Mutations in a nanobody designed against a HicA family toxin

The nanobody covered a surface of β-strands and adjoining loops on its target, a HicA family toxin from a type II toxin-antitoxin system. This surface combined an exposed strand edge, hydrophobic side chains and several basic residues. All structures and binding effects described here were predicted by a model, and experiments might show something different.

Target sequence: MQLRNVLKELQKQGLQIISSHKGFSRHVIEVAGKAPAHLPVLTETKNGQTRQVRPAKLHGQIIIFIER

Starting nanobody sequence: EVQLVESGGGLVQPGGSLRLSCAASGRPISRYDIAWFRQAPGQEREFVAGILPVGDTTLYADSVRGRFTNSRDNSKNTLYLQMNSLRAEDTAVYYCAADGDGDVEDLASTEDFAYWGQGTLVTVSS

Predicted complex (target, then binder):
């Protein structure tokens, strides 16, 4: 299944899966670990709280790299 | 397919506020990534703010952090950008964009977005 393959690929890259939540058609997967350097740092706002993240897409799923 | 129409642009003084709207038709905006980009004269389009398809999680470029608020109203199929504390460097054409089925690593890249509005001009000037 697409999610399972994405999780395996992330784990093979040495990333730690923190959470996975499904939206309508795709998952948002939070990972801890080193993000690819070319990804821009954006500010995530959720429920009035902010943090810095590097968002990406892998095989149609959204990957949120939590750095710092 | 989705069609996007921006509105709300205009002339505003530094420190002022504007609210942009992006009306979508064809598909519910709740089902895909939707974002605001902007393009100043002589520059490439740059990511401003986005909303993920899960919850009301929003993403902002560092240049607008704390000043702009991105939100959506799914019942009106409309995305909003509330712009406060405007600066001269915010002068640009603002575009609404919706993702495609592309396999692009950078979620904030224009290459991740297949559907674009025609843009609305925001001028911040004394």
């Amino acid at each position: 299944m697409q999610l399972r393959n994405v999780l395996k690929e992330l784990q093979k890259q040495g990333l730690q899966i923190i959470s996975s939540h499904k939206g309508f058609s795709r998952h948002v997967i939070e990972v801890a670990g080193k993000a690819p350097a070319h990804l821009p740092v954006l500010t995530e706002t959720k429920n009035g709280q902010t943090r810095q993240v590097r968002p990406a897409k892998l095989h149609g799923q959204i990957i949120i790299f939590i750095e710092r | 397919e989705v069609q996007l129409v921006e509105s709300g642009g205009g002339l505003v003084q530094p420190g002022g506020s504007l609210r942009l709207s992006c009306a979508a038709s064809g598909r519910p905006i709740s089902r895909y990534d939707i974002a605001w980009f902007r393009q100043a004269p002589g520059q490439e389009r740059e990511f401003v703010a986005g909303i993920l398809p899960v919850g009301d999680t929003t993403l902002y470029a560092d240049s607008v952090r704390g000043r702009f608020t991105n939100s959506r109203d799914n019942s009106k199929n409309t995305l909003y950008l509330q712009m406060n504390s405007l600066r001269a460097e915010d002068t640009a054409v603002y575009y609404c964009a919706a993702d495609g089925d592309g396999d692009v690593e950078d979620l904030a890249s224009t290459e991740d977005f297949a559907y674009w509005g025609q843009g609305t001009l925001v001028t911040v000037s004394s």

Residues were numbered sequentially along each chain, without an antibody numbering scheme. Binder Thr58 and Tyr60 paired with the backbone of target Thr45 and Thr43, while an acidic CDR3 lay around target Lys57. Each mutant was made from, and compared with, the best nanobody so far, called the parent.

The first mutant combined T58L, L59M and D106N. In CDR2, Thr58 had hydrogen-bonded to target Thr45 and Leu59 had rested on target Leu42, Glu44 and Pro55; in CDR3, Asp106 had touched target Leu39 and Pro40. Computed binding went down sharply. The complex could not be modelled reliably, leaving the cause unresolved.

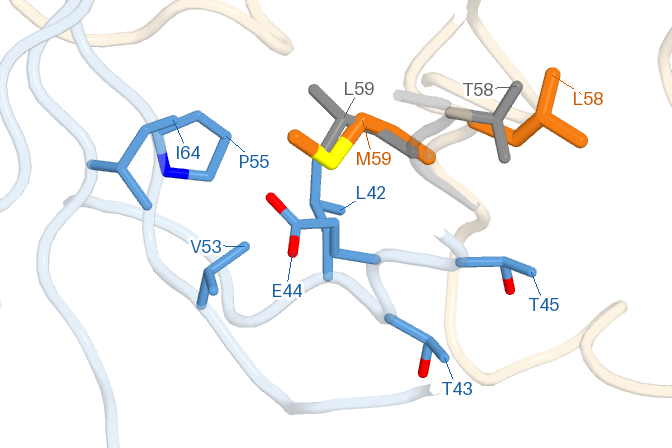
L59M and T58L near target Leu42, Glu44, Thr45 and Pro55, with old side chains gray, new ones orange and target residues blue. Throughout, dashed lines are the polar contacts of just the one model drawn; some don't hold up in repeat predictions, and the text doesn't count them.

D112A removed a CDR3 salt bridge to target Lys57. It was predicted to be advantageous, and this mutant became the parent. Ala112 made no lasting target contact, but the backbone of binder Gly100 gained a hydrogen bond to that lysine. With binder Asp99 already serving as its charge partner, a second acid may have been a burden in so negative a loop.

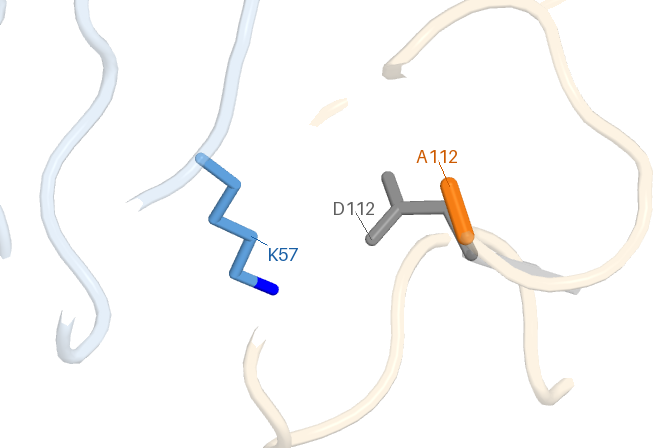
D112A beside target Lys57.

D56G, G100D and L107I came next. Asp56 in CDR2 had grazed target Thr45, Gly100 had bonded to target Lys57, and Leu107 in CDR3 had covered target Pro55, Ala56, Lys57 and Ile62. Computed binding hardly moved, and the parent was kept. Ile107 retained all those neighbours except Ile62. A new salt bridge from binder Asp33 to target Lys57 perhaps offset the one lost between binder Asp99 and target Arg26.

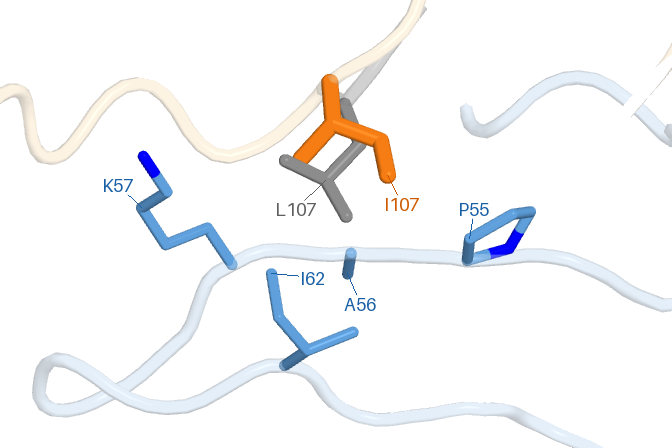
L107I with target Pro55, Ala56, Lys57 and Ile62.

D33Q, T57I and L59Y altered Leu59 again, along with Thr57, which had lain against target Glu44, and CDR1 Asp33, which had formed a salt bridge with target Arg26 and touched Ile62. The set was expected to hurt severely. No dependable binding arrangement emerged. Both severe losses so far involved Leu59, suggesting a sensitive position.

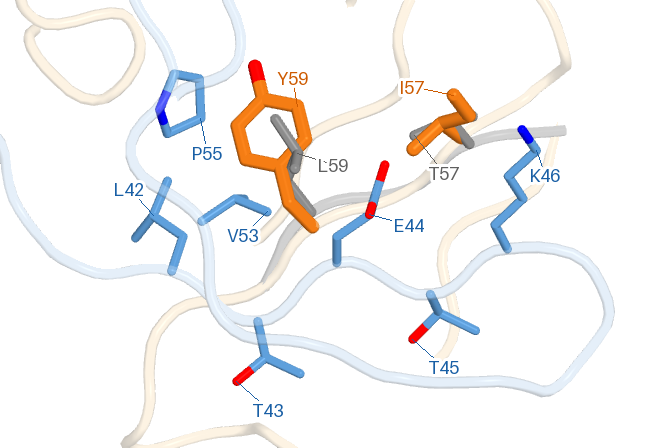
L59Y and T57I near target Leu42, Glu44 and Pro55.

T57Y, E105R and D106E replaced residues that had contacted target Glu44, His38 and Pro40, respectively. The combination was predicted to be damaging. Tyr57 reached further, touching target His21 and Val28 and hydrogen-bonding to Glu30, while Arg105 in CDR3 traded the His38 hydrogen bond for backbone pairing with target Lys57. Positive charge beside this basic patch may have outweighed the added contacts.

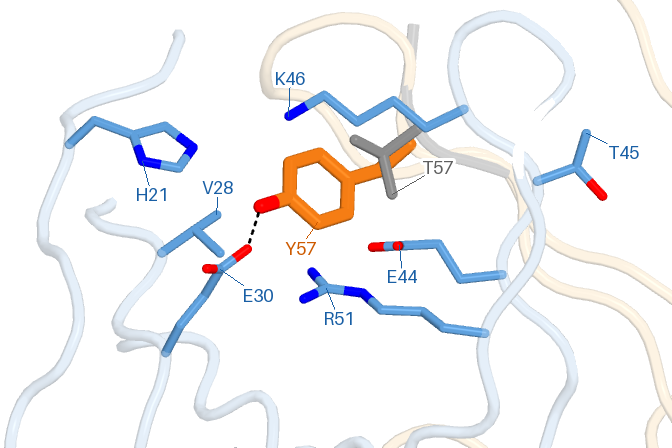
T57Y with target His21, Val28, Glu30 and Glu44.

L107S alone changed the leucine lying across target Pro55, Ala56, Lys57 and Ile62. Computed binding went down. Ser107 hydrogen-bonded to the backbone of target Ala56 but no longer reached Pro55 or Ile62. A small polar side chain probably could not replace the hydrophobic surface that leucine had buried.

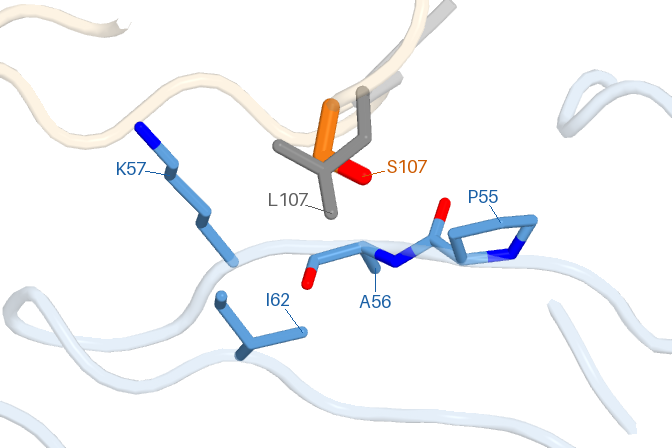
L107S with target Pro55, Ala56, Lys57 and Ile62.

D106Y put an aromatic ring where aspartate had met target Pro40. This mutation was expected to hurt. Tyr106 touched both target Leu39 and Pro40, while binder Leu107 lost contact with target Ile62. The contacts gave no clear explanation, although a short acid may suit this part of the loop.

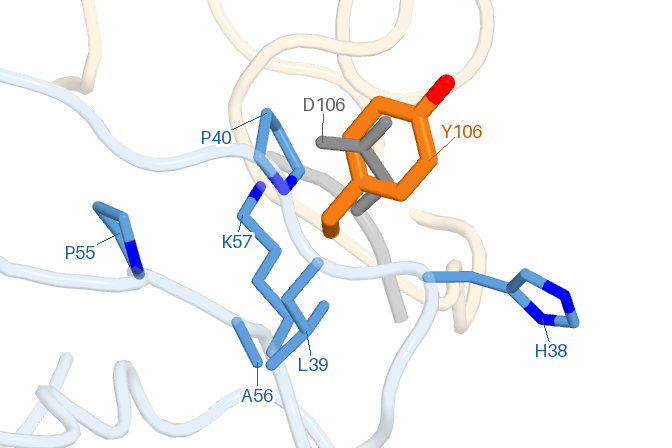
D106Y near target His38, Leu39 and Pro40.

In the mutant carrying D56T, V104E and E105Q, the old residues had brushed target Thr45, brushed target Lys57 and hydrogen-bonded to target His38, respectively. Computed binding fell. Glu104 and Gln105 both paired with the backbone of target Lys57, but the His38 bond disappeared and binder Leu107 left target Ile62. No single mutation could be blamed.

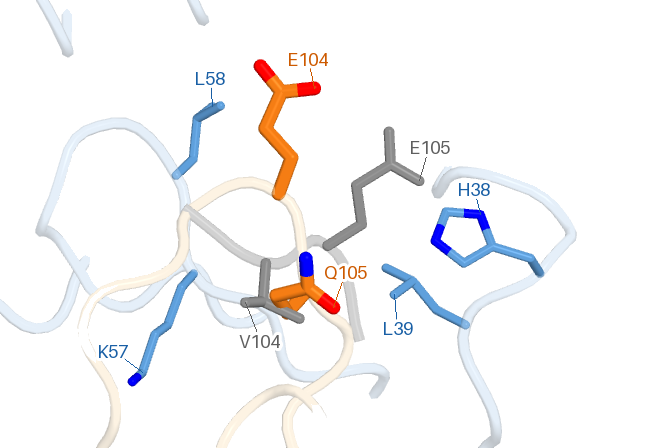
E105Q and V104E with target His38, Lys57 and Leu58.

T58K, D103E and E105L changed three hydrogen-bonding residues, whose target partners had been Thr45, the backbone of His59 and Gly60, and His38. They were predicted to be tolerated but were not retained. Lys58 kept its backbone pairing, Glu103 bonded to target His59, and Leu105 made only glancing contacts. The His38 bond seemed dispensable here, perhaps because binder Leu107 gained backbone pairing with target Pro55.

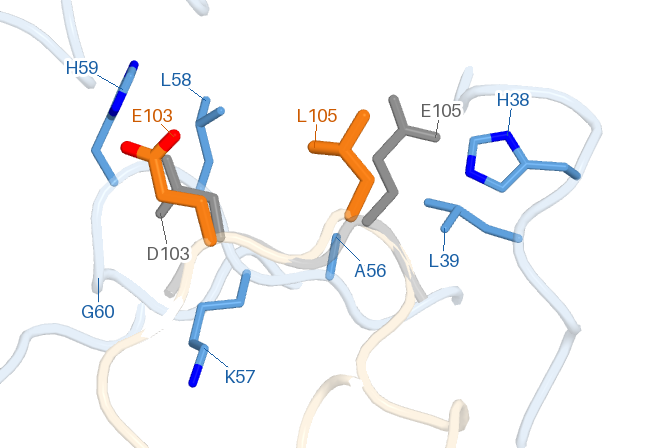
E105L and D103E with target His38, Lys57 and His59.

D56G, G102A and D103K affected light contacts with target Thr45 and Lys57, as well as the bonds from Asp103 to the target backbone. Computed binding stayed about level. Lys103 found no stable partner, suggesting that those bonds contributed little or that new contacts, such as binder Glu105 against target Leu58, compensated.

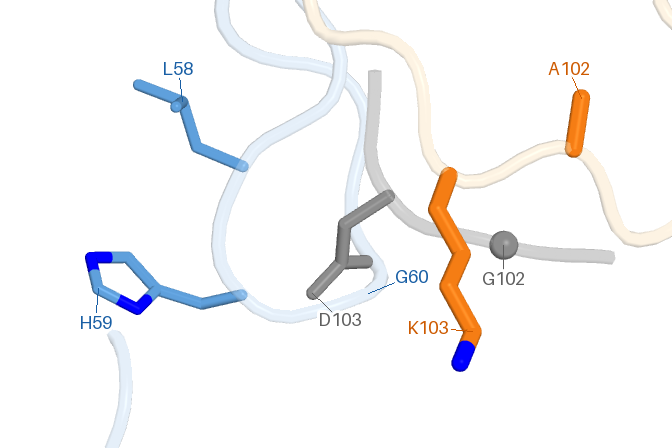
D103K and G102A near target Leu58, His59 and Gly60.

T58K was then made alone, at the threonine that had held target Thr45 through both backbone and side chain. It was predicted to be neutral. Lys58 kept only the backbone bond, so strand pairing probably mattered more than the threonine hydroxyl.

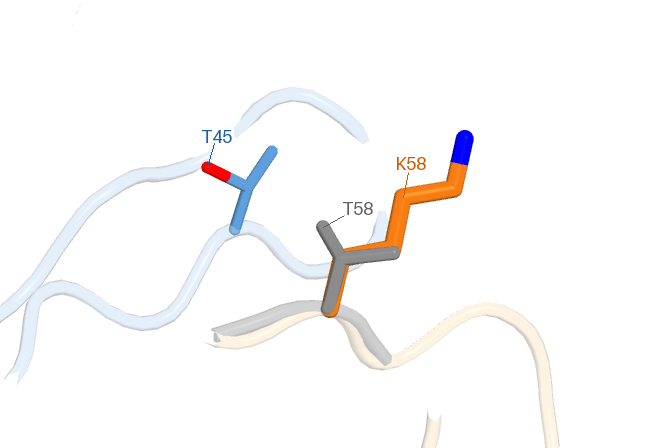
T58K beside target Thr45.

D103Y replaced the aspartate bonded to the backbone of target His59 and Gly60. Computed binding was essentially unchanged, and the parent stood. Tyr103 lost those bonds but still leaned on the histidine, consistent with a permissive position.

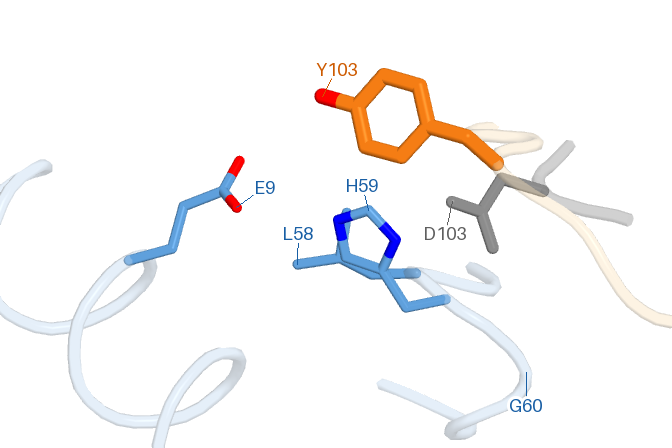
D103Y with target Leu58, His59 and Gly60.

I34M, D101P and E105G were introduced together. Neither Ile34 in CDR1 nor Asp101 in CDR3 had consistently touched the target, whereas Glu105 had bonded to target His38. Computed binding went up markedly, and all three were carried forward. Met34 stayed out of contact and Pro101 only skimmed target Arg26 and Lys57, but binder Gly105 and Gly102 paired with the backbone of target Lys57 and Leu58, respectively. Proline restricts backbone motion and may have favored a loop shape suited to this pairing.

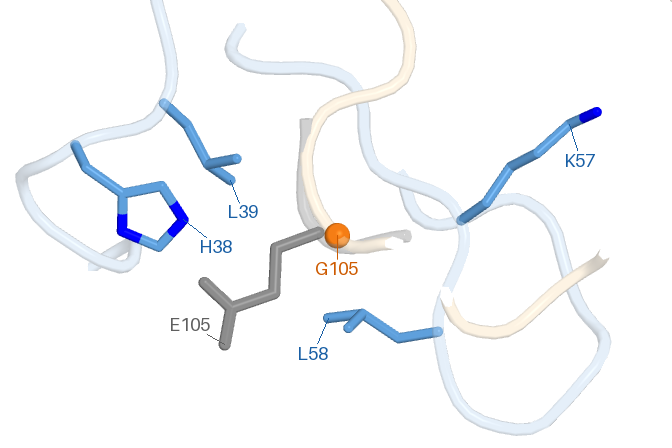
E105G with target His38, Lys57 and Leu58.

P101D, G105D and F113Y were applied to this new parent. Pro101 had lightly touched target Arg26 and Lys57, Gly105 had paired with the latter, and Phe113 in CDR3 had lacked a regular target partner. The mutations were predicted to be highly damaging. Asp105 kept the pairing and added a bond to target His38, yet binder Gly100, Gly102 and Asp103 lost hydrogen bonds to target Arg26, Leu58 and His59. These losses flanked position 101, pointing tentatively to removal of the proline.

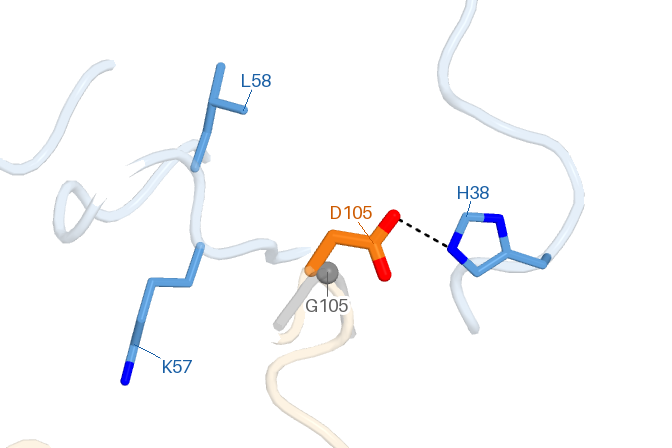
G105D with target His38, Lys57 and Leu58.

Another mutant joined G105D with S30N and D33F in CDR1. Ser30 had made no persistent contact, while Asp33 had formed a salt bridge with target Lys57 and touched Ile62. The set was expected to help, and the mutant became the parent. Asp105 bonded to and lay against target His38 while keeping its backbone pairing. Phe33 only grazed target Arg26 and Ile62, but binder Leu52 gained contact with target Val28, and binder Val54 with target Lys22 and Gly23. This packing may have outweighed the loss of some CDR3 backbone bonds. G105D had now accompanied both a fall and a rise, so its own contribution remained uncertain.

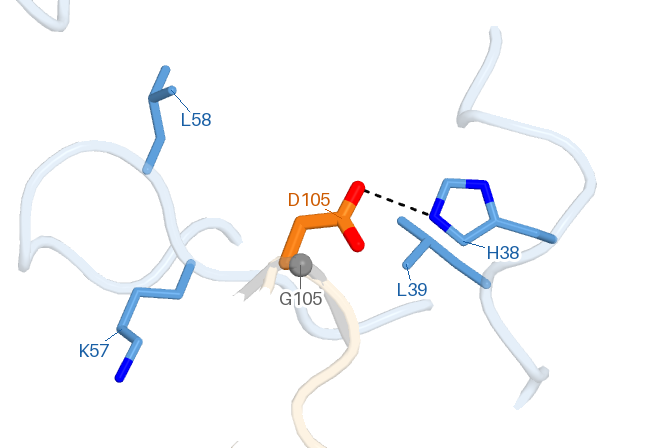
G105D with target His38, Leu39, Lys57 and Leu58.

D103S, L107F and A112Q changed the aspartate bonded to target His59, the leucine spanning target Pro55 to Lys57 and Ile62, and an alanine just reaching target Lys57. They were predicted to be tolerated, without displacing the parent. Phe107 covered the same residues as leucine, suggesting room for a larger hydrophobic group. Ser103 lost its target contact, while Gln112 hydrogen-bonded to target Lys57.

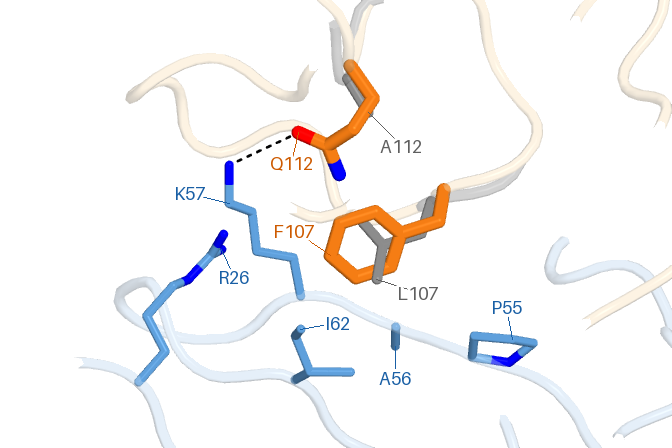
L107F and A112Q with target Pro55, Lys57 and Ile62.

F33I, L59F and D105R replaced a phenylalanine near target Arg26 and Ile62, the leucine on target Glu44 and Pro55, and the aspartate at target His38. Computed binding dropped steeply. Ile33 sat closer to its neighbours and Phe59 added target Leu42, Val53 and Ile64, but binder Leu52 and Val54 lost contacts and Arg105 left His38. The larger ring may have displaced CDR2, and the arginine may again have been repelled by the basic patch.

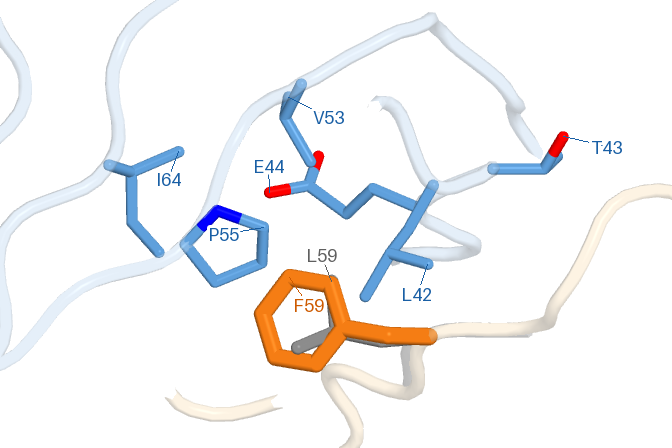
L59F with target Leu42, Glu44, Val53, Pro55 and Ile64.

The best design overall carried S30N, D33F, I34M, D101P, E105D and D112A. Its interface was modelled with confidence, and its predicted binding was far better than that of the starting nanobody.

Final sequence: EVQLVESGGGLVQPGGSLRLSCAASGRPINRYFMAWFRQAPGQEREFVAGILPVGDTTLYADSVRGRFTNSRDNSKNTLYLQMNSLRAEDTAVYYCAADGPGDVDDLASTEAFAYWGQGTLVTVSS

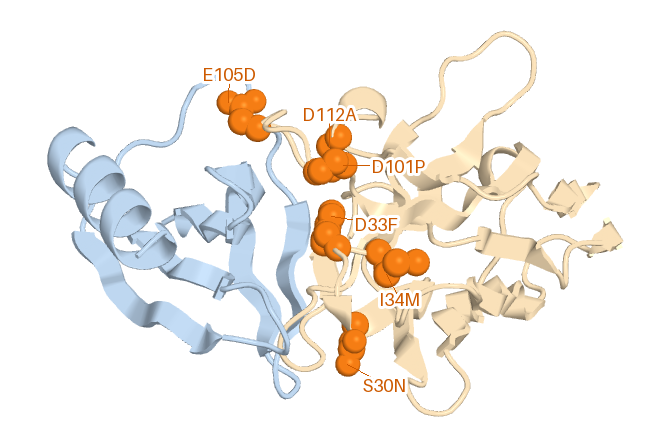
The final complex, with the target pale blue, the binder pale orange and side chains that differ from the start as orange spheres.

Overall, the predictions favored a binder that paired its backbone with target Thr43, Thr45 and Lys57 through positions 60, 58 and 105. Hydrophobic binder residues 52 to 54 covered target Val28 and Ile62, and position 107 called for a sizeable nonpolar side chain over target Pro55 to Lys57. Binder Asp99 met the charges of target Arg26 and Lys57, whereas a neutral residue was preferred at 112. Proline at 101 appeared favorable, though it was never tested alone, and position 103 accepted varied side chains. The predictions argued against serine at 107 and tyrosine at 106. Less directly, because the evidence came from combined mutations, they also disfavored arginine at 105 and favored keeping Leu59 and Asp106.